# Substitutions in a nanobody against a nuclear transport factor 2 family protein

The target is a nuclear transport factor 2 family protein from Actinomycetes.

Target sequence: MTPTEPTVRALVDAINAGDRDGFVARLAEDVTMSDDGSDHDPNEWIDREIFGSNGRMAVLSETDGGRGLVARFRNDAWGEMRTRWHFTVEDGKVRHFETGQA

Starting nanobody, numbered sequentially: QVQLVQSGGGLVQAGGSLRLSCAASVRDFSRYALGWYRQAPGKQRELVADILPNDKAFYADSGKGRFTISRDNAKNTVYLQMNRLKPEDTAVYYCHAYVLFNRAGGAWGQGTQVTVSS

The two are predicted to dock like this:
């Protein structure tokens, strides 16, 4: 499905297009992220897990006005996993995003 | 739980080499990503290198071209080969094992000191 939150929709589209610049354009300058409660540098994480490993994402459901997602995520390194995501959106930019297993 | 035991650090002259080792006590070692981080006094811990389950490696700029990460799944061990060492490589080095989206199942090694003298 397509996320109803426009910023999150743009991020999912960028993932699926392999468009790193489009993804980064939707992030706040001081963006933070966590993976299962562990803080990571967002640029290193997306390069490792998404853009450097051909990450793809199929959204299964959404919550919180489209800022929370359940999705099938896959990449070349890990295969396919059922995942949960939450994006904190402010002024059309993501300030923080969280990932984890669903 | 995953337990990681490190070895291979020490004192070396600038221009020298060291190989760090990290042995994991886990059943499905090949399904983990392994990484090396370092922390110098007064600095934040920083990534040095990661190796993913498909053996693809990622390197921080500070060690690119000088450092090589590798893994031996038969021995449940990850290595960091560090060549052409510089005094600025002096730090405590930590290995890390994790599964993407399940970091609670991951672990850190105890740390090993690397000291590079001029």
């Amino acid at each position: 499905m397509t996320p109803t939150e426009p910023t999150v929709r743009a991020l999912v589209d960028a993932i699926n297009a392999g468009d790193r610049d489009g993804f980064v354009a939707r992030l706040a300058e001081d963006v933070t992220m966590s993976d299962d409660g562990s803080d990571h540098d967002p640029n290193e994480w997306i390069d490792r897990e998404i853009f450097g490993s051909n990450g793809r994402m199929a959204v299964l459901s959404e919550t919180d006005g489209g800022r929370g997602l359940v999705a099938r995520f896959r990449n070349d390194a890990w295969g396919e996993m059922r995942t949960r995501w939450h994006f904190t959106v402010e002024d059309g930019k993501v300030r923080h995003f969280e990932t984890g297993q669903a | 739980q995953v337990q990681l035991v490190q070895s291979g650090g020490g004192l070396v002259q600038a221009g020298g080499s060291l190989r760090l080792s990290c042995a994991a006590s886990v059943r499905d070692f090949s399904r983990y990503a392994l990484g090396w981080y370092r922390q110098a006094p007064g600095k934040q811990r920083e990534l040095v290198a990661d190796i993913l389950p498909n053996d693809k490696a990622f390197y921080a700029d500070s060690g690119k071209g000088r450092f090589t990460i590798s893994r031996d799944n038969a021995k449940n061990t990850v290595y960091l080969q560090m060549n052409r060492l510089k005094p600025e490589d002096t730090a405590v080095y930590y290995c890390h094992a994790y599964v993407l989206f399940n970091r609670a199942g991951g672990a850190w090694g105890q740390g090993t000191q690397v000291t590079v003298s001029s």

All structures and binding outcomes here are computed, and none has been checked by experiment.

## Round 1: A33Y

The binder's A33, in CDR1, rests against target W78. How does A33Y alter the way the binder recognises the target?

Prediction: Recognition worsens sharply.

No reliable pose emerges, perhaps because tyrosine needs too much room. The starting design remains the parent sequence, the best so far.

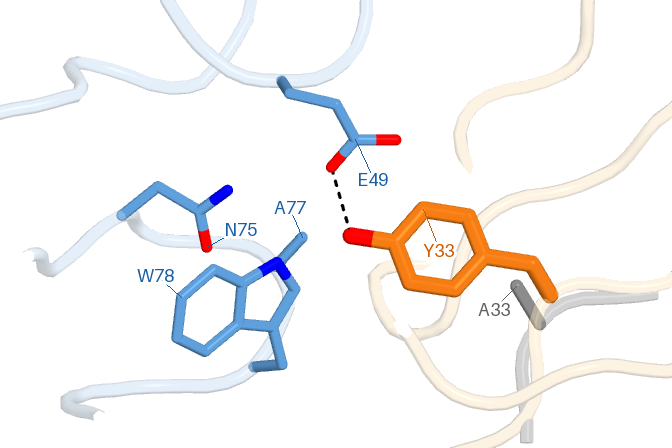
A33Y near target E49 and W78, with the old side chain gray, the new one orange and target residues blue. Dashes in these pictures mark polar contacts in a single prediction; a bond that most other predictions lack is treated as absent in the text.

## Round 2: L52A+F101A

In CDR2, L52 touches target R48 and A77. In CDR3, F101 nestles among target W45, F73, M81, T83, W85 and T99 to Q101, with backbone hydrogen bonds to D35 and Q101. How does L52A+F101A fare against the parent sequence?

Prediction: It fares far worse.

The complex cannot be modelled confidently. Alanine probably leaves the phenylalanine's pocket empty, though trimming L52 may also hurt.

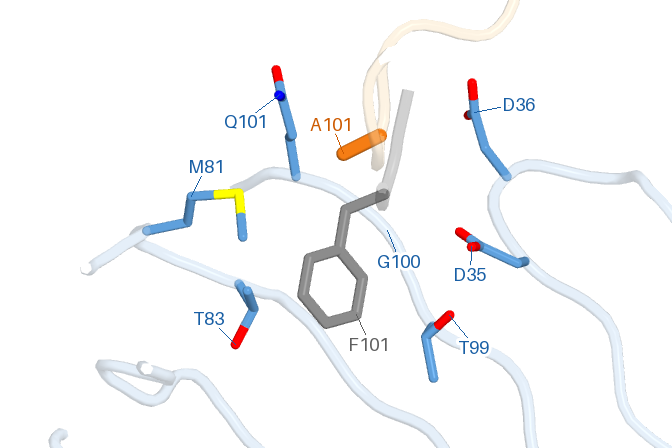
F101A, overlaid on the earlier pose, near target M81, T83 and Q101.

## Round 3: L100P+N102S

In CDR3, L100 contacts target W45, E49, W78 and M81, while N102 meets target Q101. How does L100P+N102S stack up against the parent sequence on binding?

Prediction: Behind it.

The pose is uncertain. Proline may distort the loop beside binder F101, but serine's share is unknown.

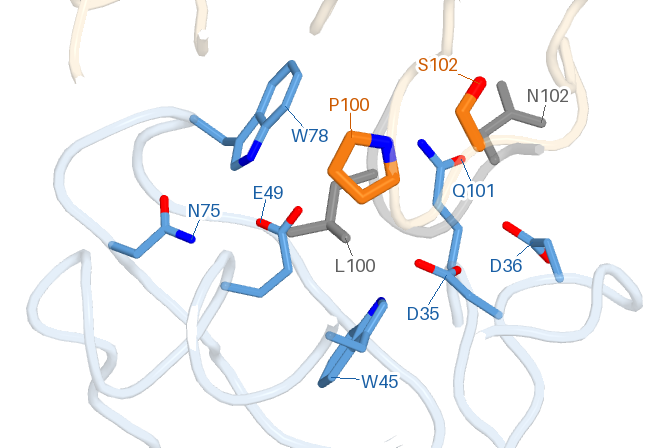
L100P+N102S near target W45, W78 and Q101.

## Round 4: A33G

This substitution removes the binder methyl group lying against target W78. Is binding preserved in the A33G variant?

Prediction: Preserved and improved.

Glycine only grazes W78, and the binder's Y98 and R103 lose hydrogen bonds to target R48 and H40, respectively. The contacts don't explain the gain, though extra room for W78 might. This becomes the parent sequence.

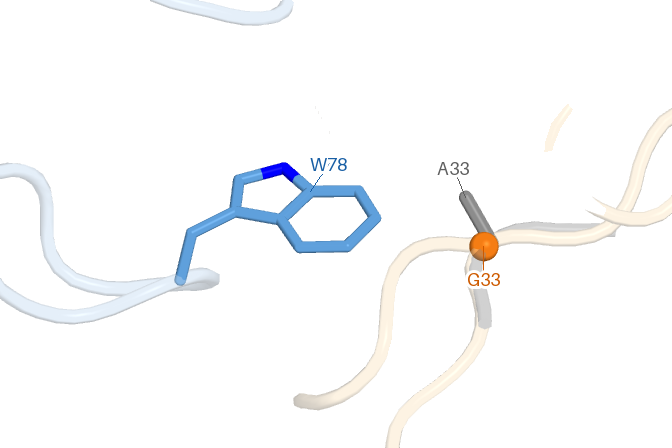
A33G beside target W78.

## Round 5: R31W+G33I

The binder's R31 and G33, both in CDR1, only brush target W78. Does R31W+G33I leave affinity intact?

Prediction: No, affinity drops steeply.

No dependable pose is found. Crowding at position 33 would fit round 1, although the new tryptophan could contribute.

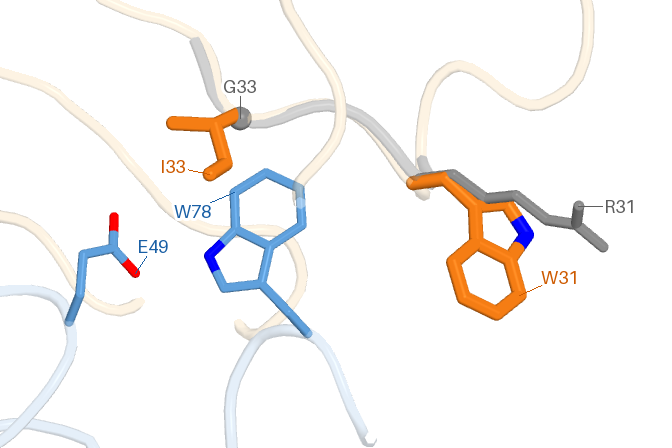
R31W+G33I, overlaid on the earlier pose, near target E49 and W78.

## Round 6: N54L+G106E

N54 in CDR2 touches target A77, while G106 in CDR3 has no lasting contact. How does N54L+G106E alter recognition?

Prediction: Recognition improves greatly.

L54 lies against target D76, A77 and W78, with a backbone hydrogen bond to A77. Binder L52 shifts from target R48 toward W78, and binder K56 bonds to target S53. E106 has no stable partner. Closer packing on the target loop may help, but neither substitution is isolated. Both enter the parent sequence.

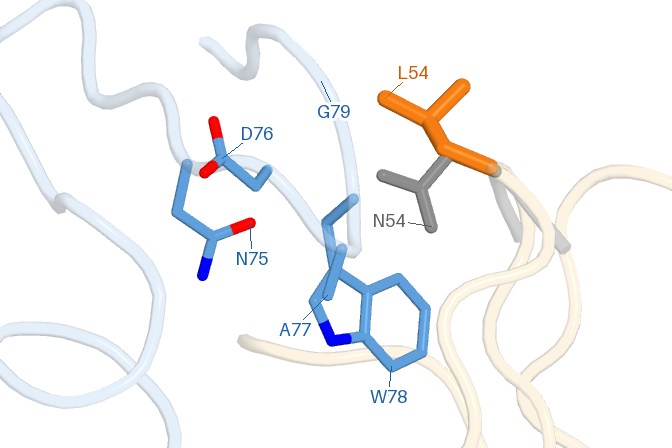
N54L near target D76, A77 and W78, with the old binder overlaid on the new pose.

## Round 7: G33E+P53A

The binder's G33 skims target W78, and P53 in CDR2 presses against it. How does G33E+P53A fare against the parent sequence?

Prediction: It fares much worse.

There is no trustworthy pose. Glutamate may crowd W78, and losing proline may loosen CDR2.

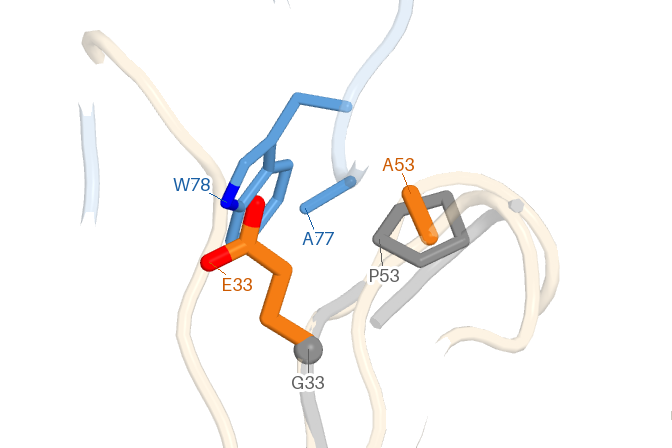
G33E+P53A, overlaid on the earlier pose, near target A77 and W78.

## Round 8: L54N+A57T

In CDR2, L54 covers target D76, A77 and W78, while A57 makes no persistent contact. How does L54N+A57T stack up on binding?

Prediction: Ahead of the parent sequence.

The restored N54 hydrogen-bonds to the backbone of target D76 and touches A77. Binder D50 and L52 settle back against target R48, and framework L47 against target E44. T57 stays clear of the target, so any effect is probably indirect. Leucine 54 thus seems unnecessary for round 6's gain. This variant becomes the parent sequence.

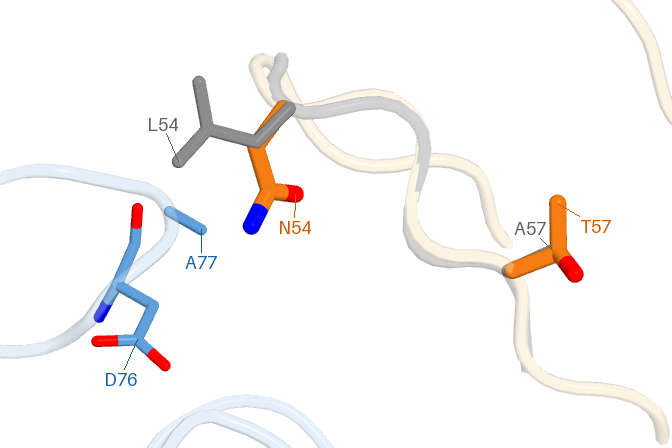
L54N+A57T near target D76 and A77, with the old binder overlaid on the new pose.

## Round 9: Y32L+L100A

Y32 in CDR1 grazes target W78, while L100 spans target W45, E49, W78 and M81. Is binding preserved with Y32L+L100A?

Prediction: No, it's greatly reduced.

L32 still grazes W78, but A100 cannot reach W45 or M81, and binder Y98 loses its hydrogen bond to E49. The lost hydrophobic packing is a likely contributor.

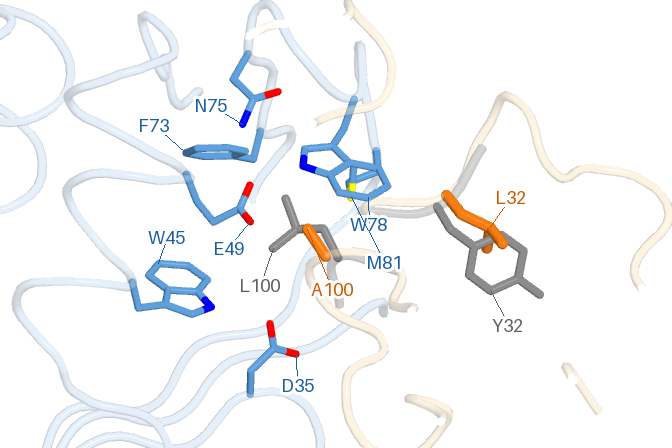
Y32L+L100A near target W45, W78 and M81.

## Round 10: L100D+R103G

The binder's L100 occupies that largely hydrophobic patch. R103, also in CDR3, touches target D36 and G37, bonding to D36 through its backbone. Does L100D+R103G leave affinity intact?

Prediction: No, affinity falls sharply.

No convincing pose appears. Aspartate would bury a negative charge beside target E49, and glycine may slacken the loop.

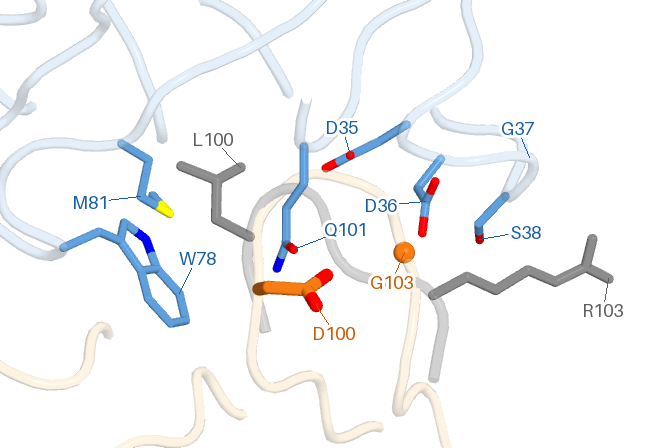
L100D+R103G, overlaid on the earlier pose, near target D36, W78 and M81.

## Round 11: Y98T+N102G

Y98 in CDR3 hydrogen-bonds to target R48 and E49 and leans on W78. Binder N102 brushes target D35, D36 and Q101. How does Y98T+N102G alter recognition?

Prediction: Recognition becomes far worse.

The binder adopts a different pose, with T98 at target A58 and R72, and G102 bonding to target R56. Threonine is probably too short to replace tyrosine's contacts, though glycine may share responsibility.

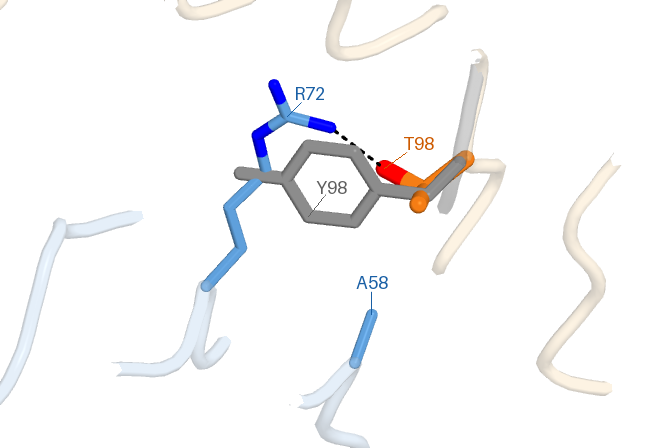
Y98T near target A58 and R72, with the old binder overlaid on the new pose.

## Round 12: F58Y+N102G

F58 in CDR2 lies against target R48 and G52, while binder N102 makes only glancing contacts. How does F58Y+N102G fare against the parent sequence?

Prediction: It fares far worse.

Y58 loses steady contact, and G102 only skims target D36 and Q101. The added hydroxyl may fit poorly, but N102G appears in round 11's decline too.

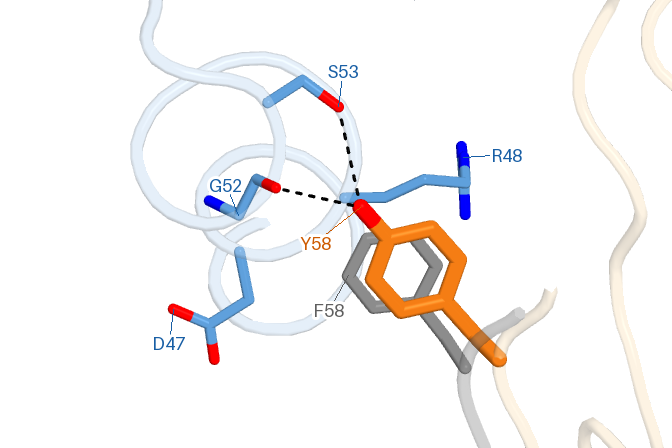
F58Y near target R48 and G52.

## Round 13: L100F

The binder's L100 sits between target W45, E49, W78 and M81. How does L100F stack up on binding?

Prediction: Far behind the parent sequence.

The pose becomes unreliable. Phenylalanine is also hydrophobic, so this lone substitution suggests that size and shape matter here.

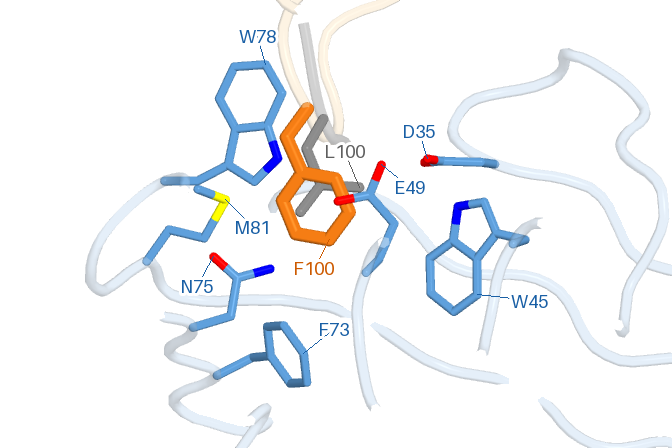
L100F near target W45, W78 and M81.

## Round 14: G33A+Y98R

The binder's G33 hardly meets target W78, while Y98 bonds to target R48 and E49. Is binding preserved with G33A+Y98R?

Prediction: No, it's much reduced.

A33 touches W78 again, undoing round 4. R98 forms a salt bridge with E49 but loses W78 and brings positive charge close to R48. Repulsion and the missing ring may outweigh the bridge.

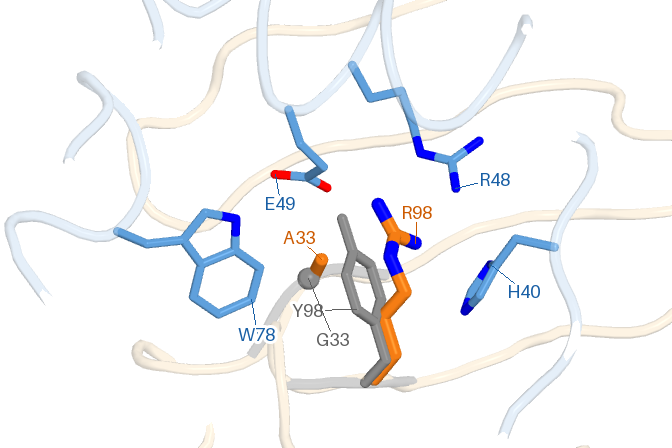
G33A+Y98R near target R48, E49 and W78.

## Round 15: L100S+E106Q

The binder's L100 contacts target W45, E49, W78 and M81, and E106 now hydrogen-bonds to target S38. Does L100S+E106Q leave affinity intact?

Prediction: No, affinity drops heavily.

No pose is well supported. Small, polar serine probably cannot replace leucine's packing, and the cost of neutralising E106 is unresolved.

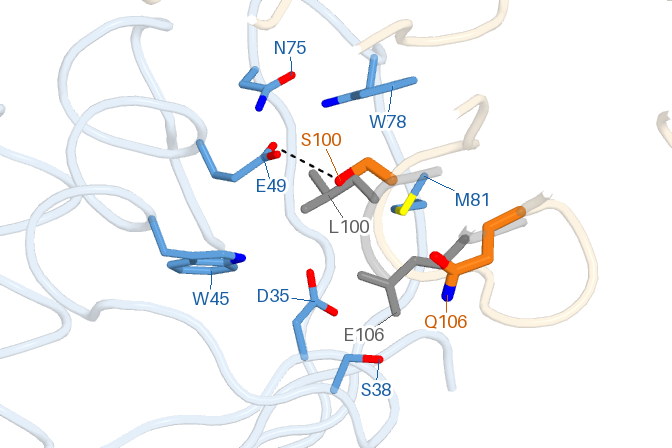
L100S+E106Q near target S38, W45 and W78.

## Round 16: L52I

The binder's L52 bridges target R48 and A77. How does L52I alter recognition?

Prediction: Recognition worsens.

Isoleucine keeps both contacts, but binder Y98 loses its packing and hydrogen bond with target E49. Branching nearer the backbone may nudge neighbouring side chains.

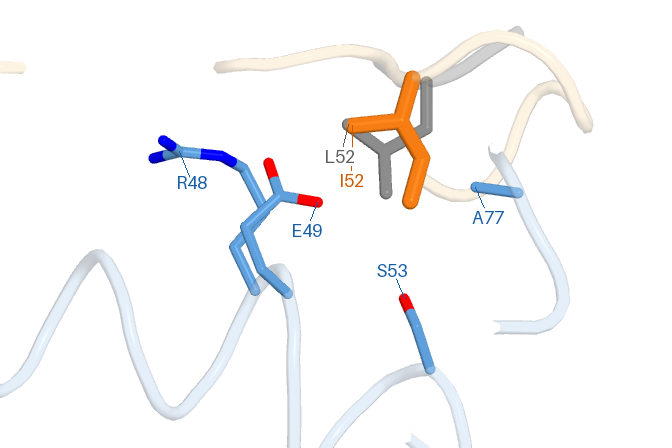
L52I near target R48, E49 and A77.

## Round 17: L52A+F101M

The binder's L52 touches target R48 and A77, while F101 fills the pocket lined by target W45, F73, M81 and W85. How does L52A+F101M fare against the parent sequence?

Prediction: It fares much worse.

The binder cannot be placed confidently. Flexible methionine may be a poor stand-in for a flat ring, but L52A again prevents a clean attribution.

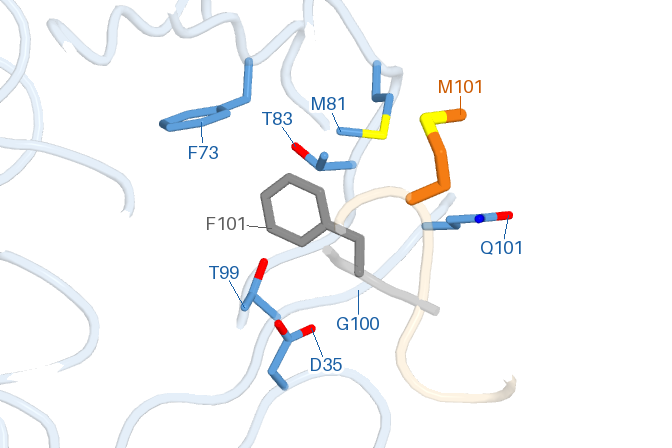
F101M, overlaid on the earlier pose, near target F73, M81 and T83.

## What this target wants from a binder

The best design comes from round 8 and carries A33G+A57T+G106E. It has a confidently modelled interface and is predicted to bind far better than the start.

Final sequence: QVQLVQSGGGLVQAGGSLRLSCAASVRDFSRYGLGWYRQAPGKQRELVADILPNDKTFYADSGKGRFTISRDNAKNTVYLQMNRLKPEDTAVYYCHAYVLFNRAGEAWGQGTQVTVSS

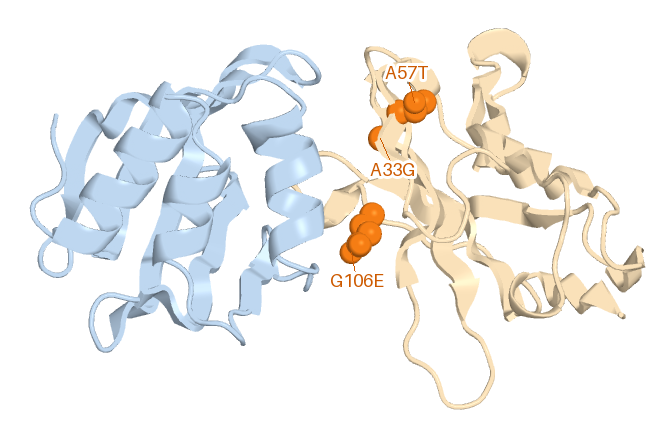
The final complex, with the target pale blue, the binder pale orange and side chains differing from the start as orange spheres.

The predictions favor keeping the CDR3 core: aromatic F101 in the target's hydrophobic pocket, leucine at 100 between target W45 and W78, and tyrosine at 98 bonding to target R48 and E49. Every variant replacing one of these falls behind, though only L100F is tested alone.

In CDR2, the favored design surrounds target R48 with a salt bridge from D50 and packing from L52 and F58, while P53 meets target W78 and N54 bonds to the target's D76 backbone. In CDR1, glycine is preferred at 33. T57 and E106 are worth keeping, although each arrives with another substitution.

The predictions argue against bulk at binder position 33, isoleucine at 52, and smaller, polar or aromatic replacements at 100. With less certainty, they also disfavor positive charge at 98 and glycine at 102.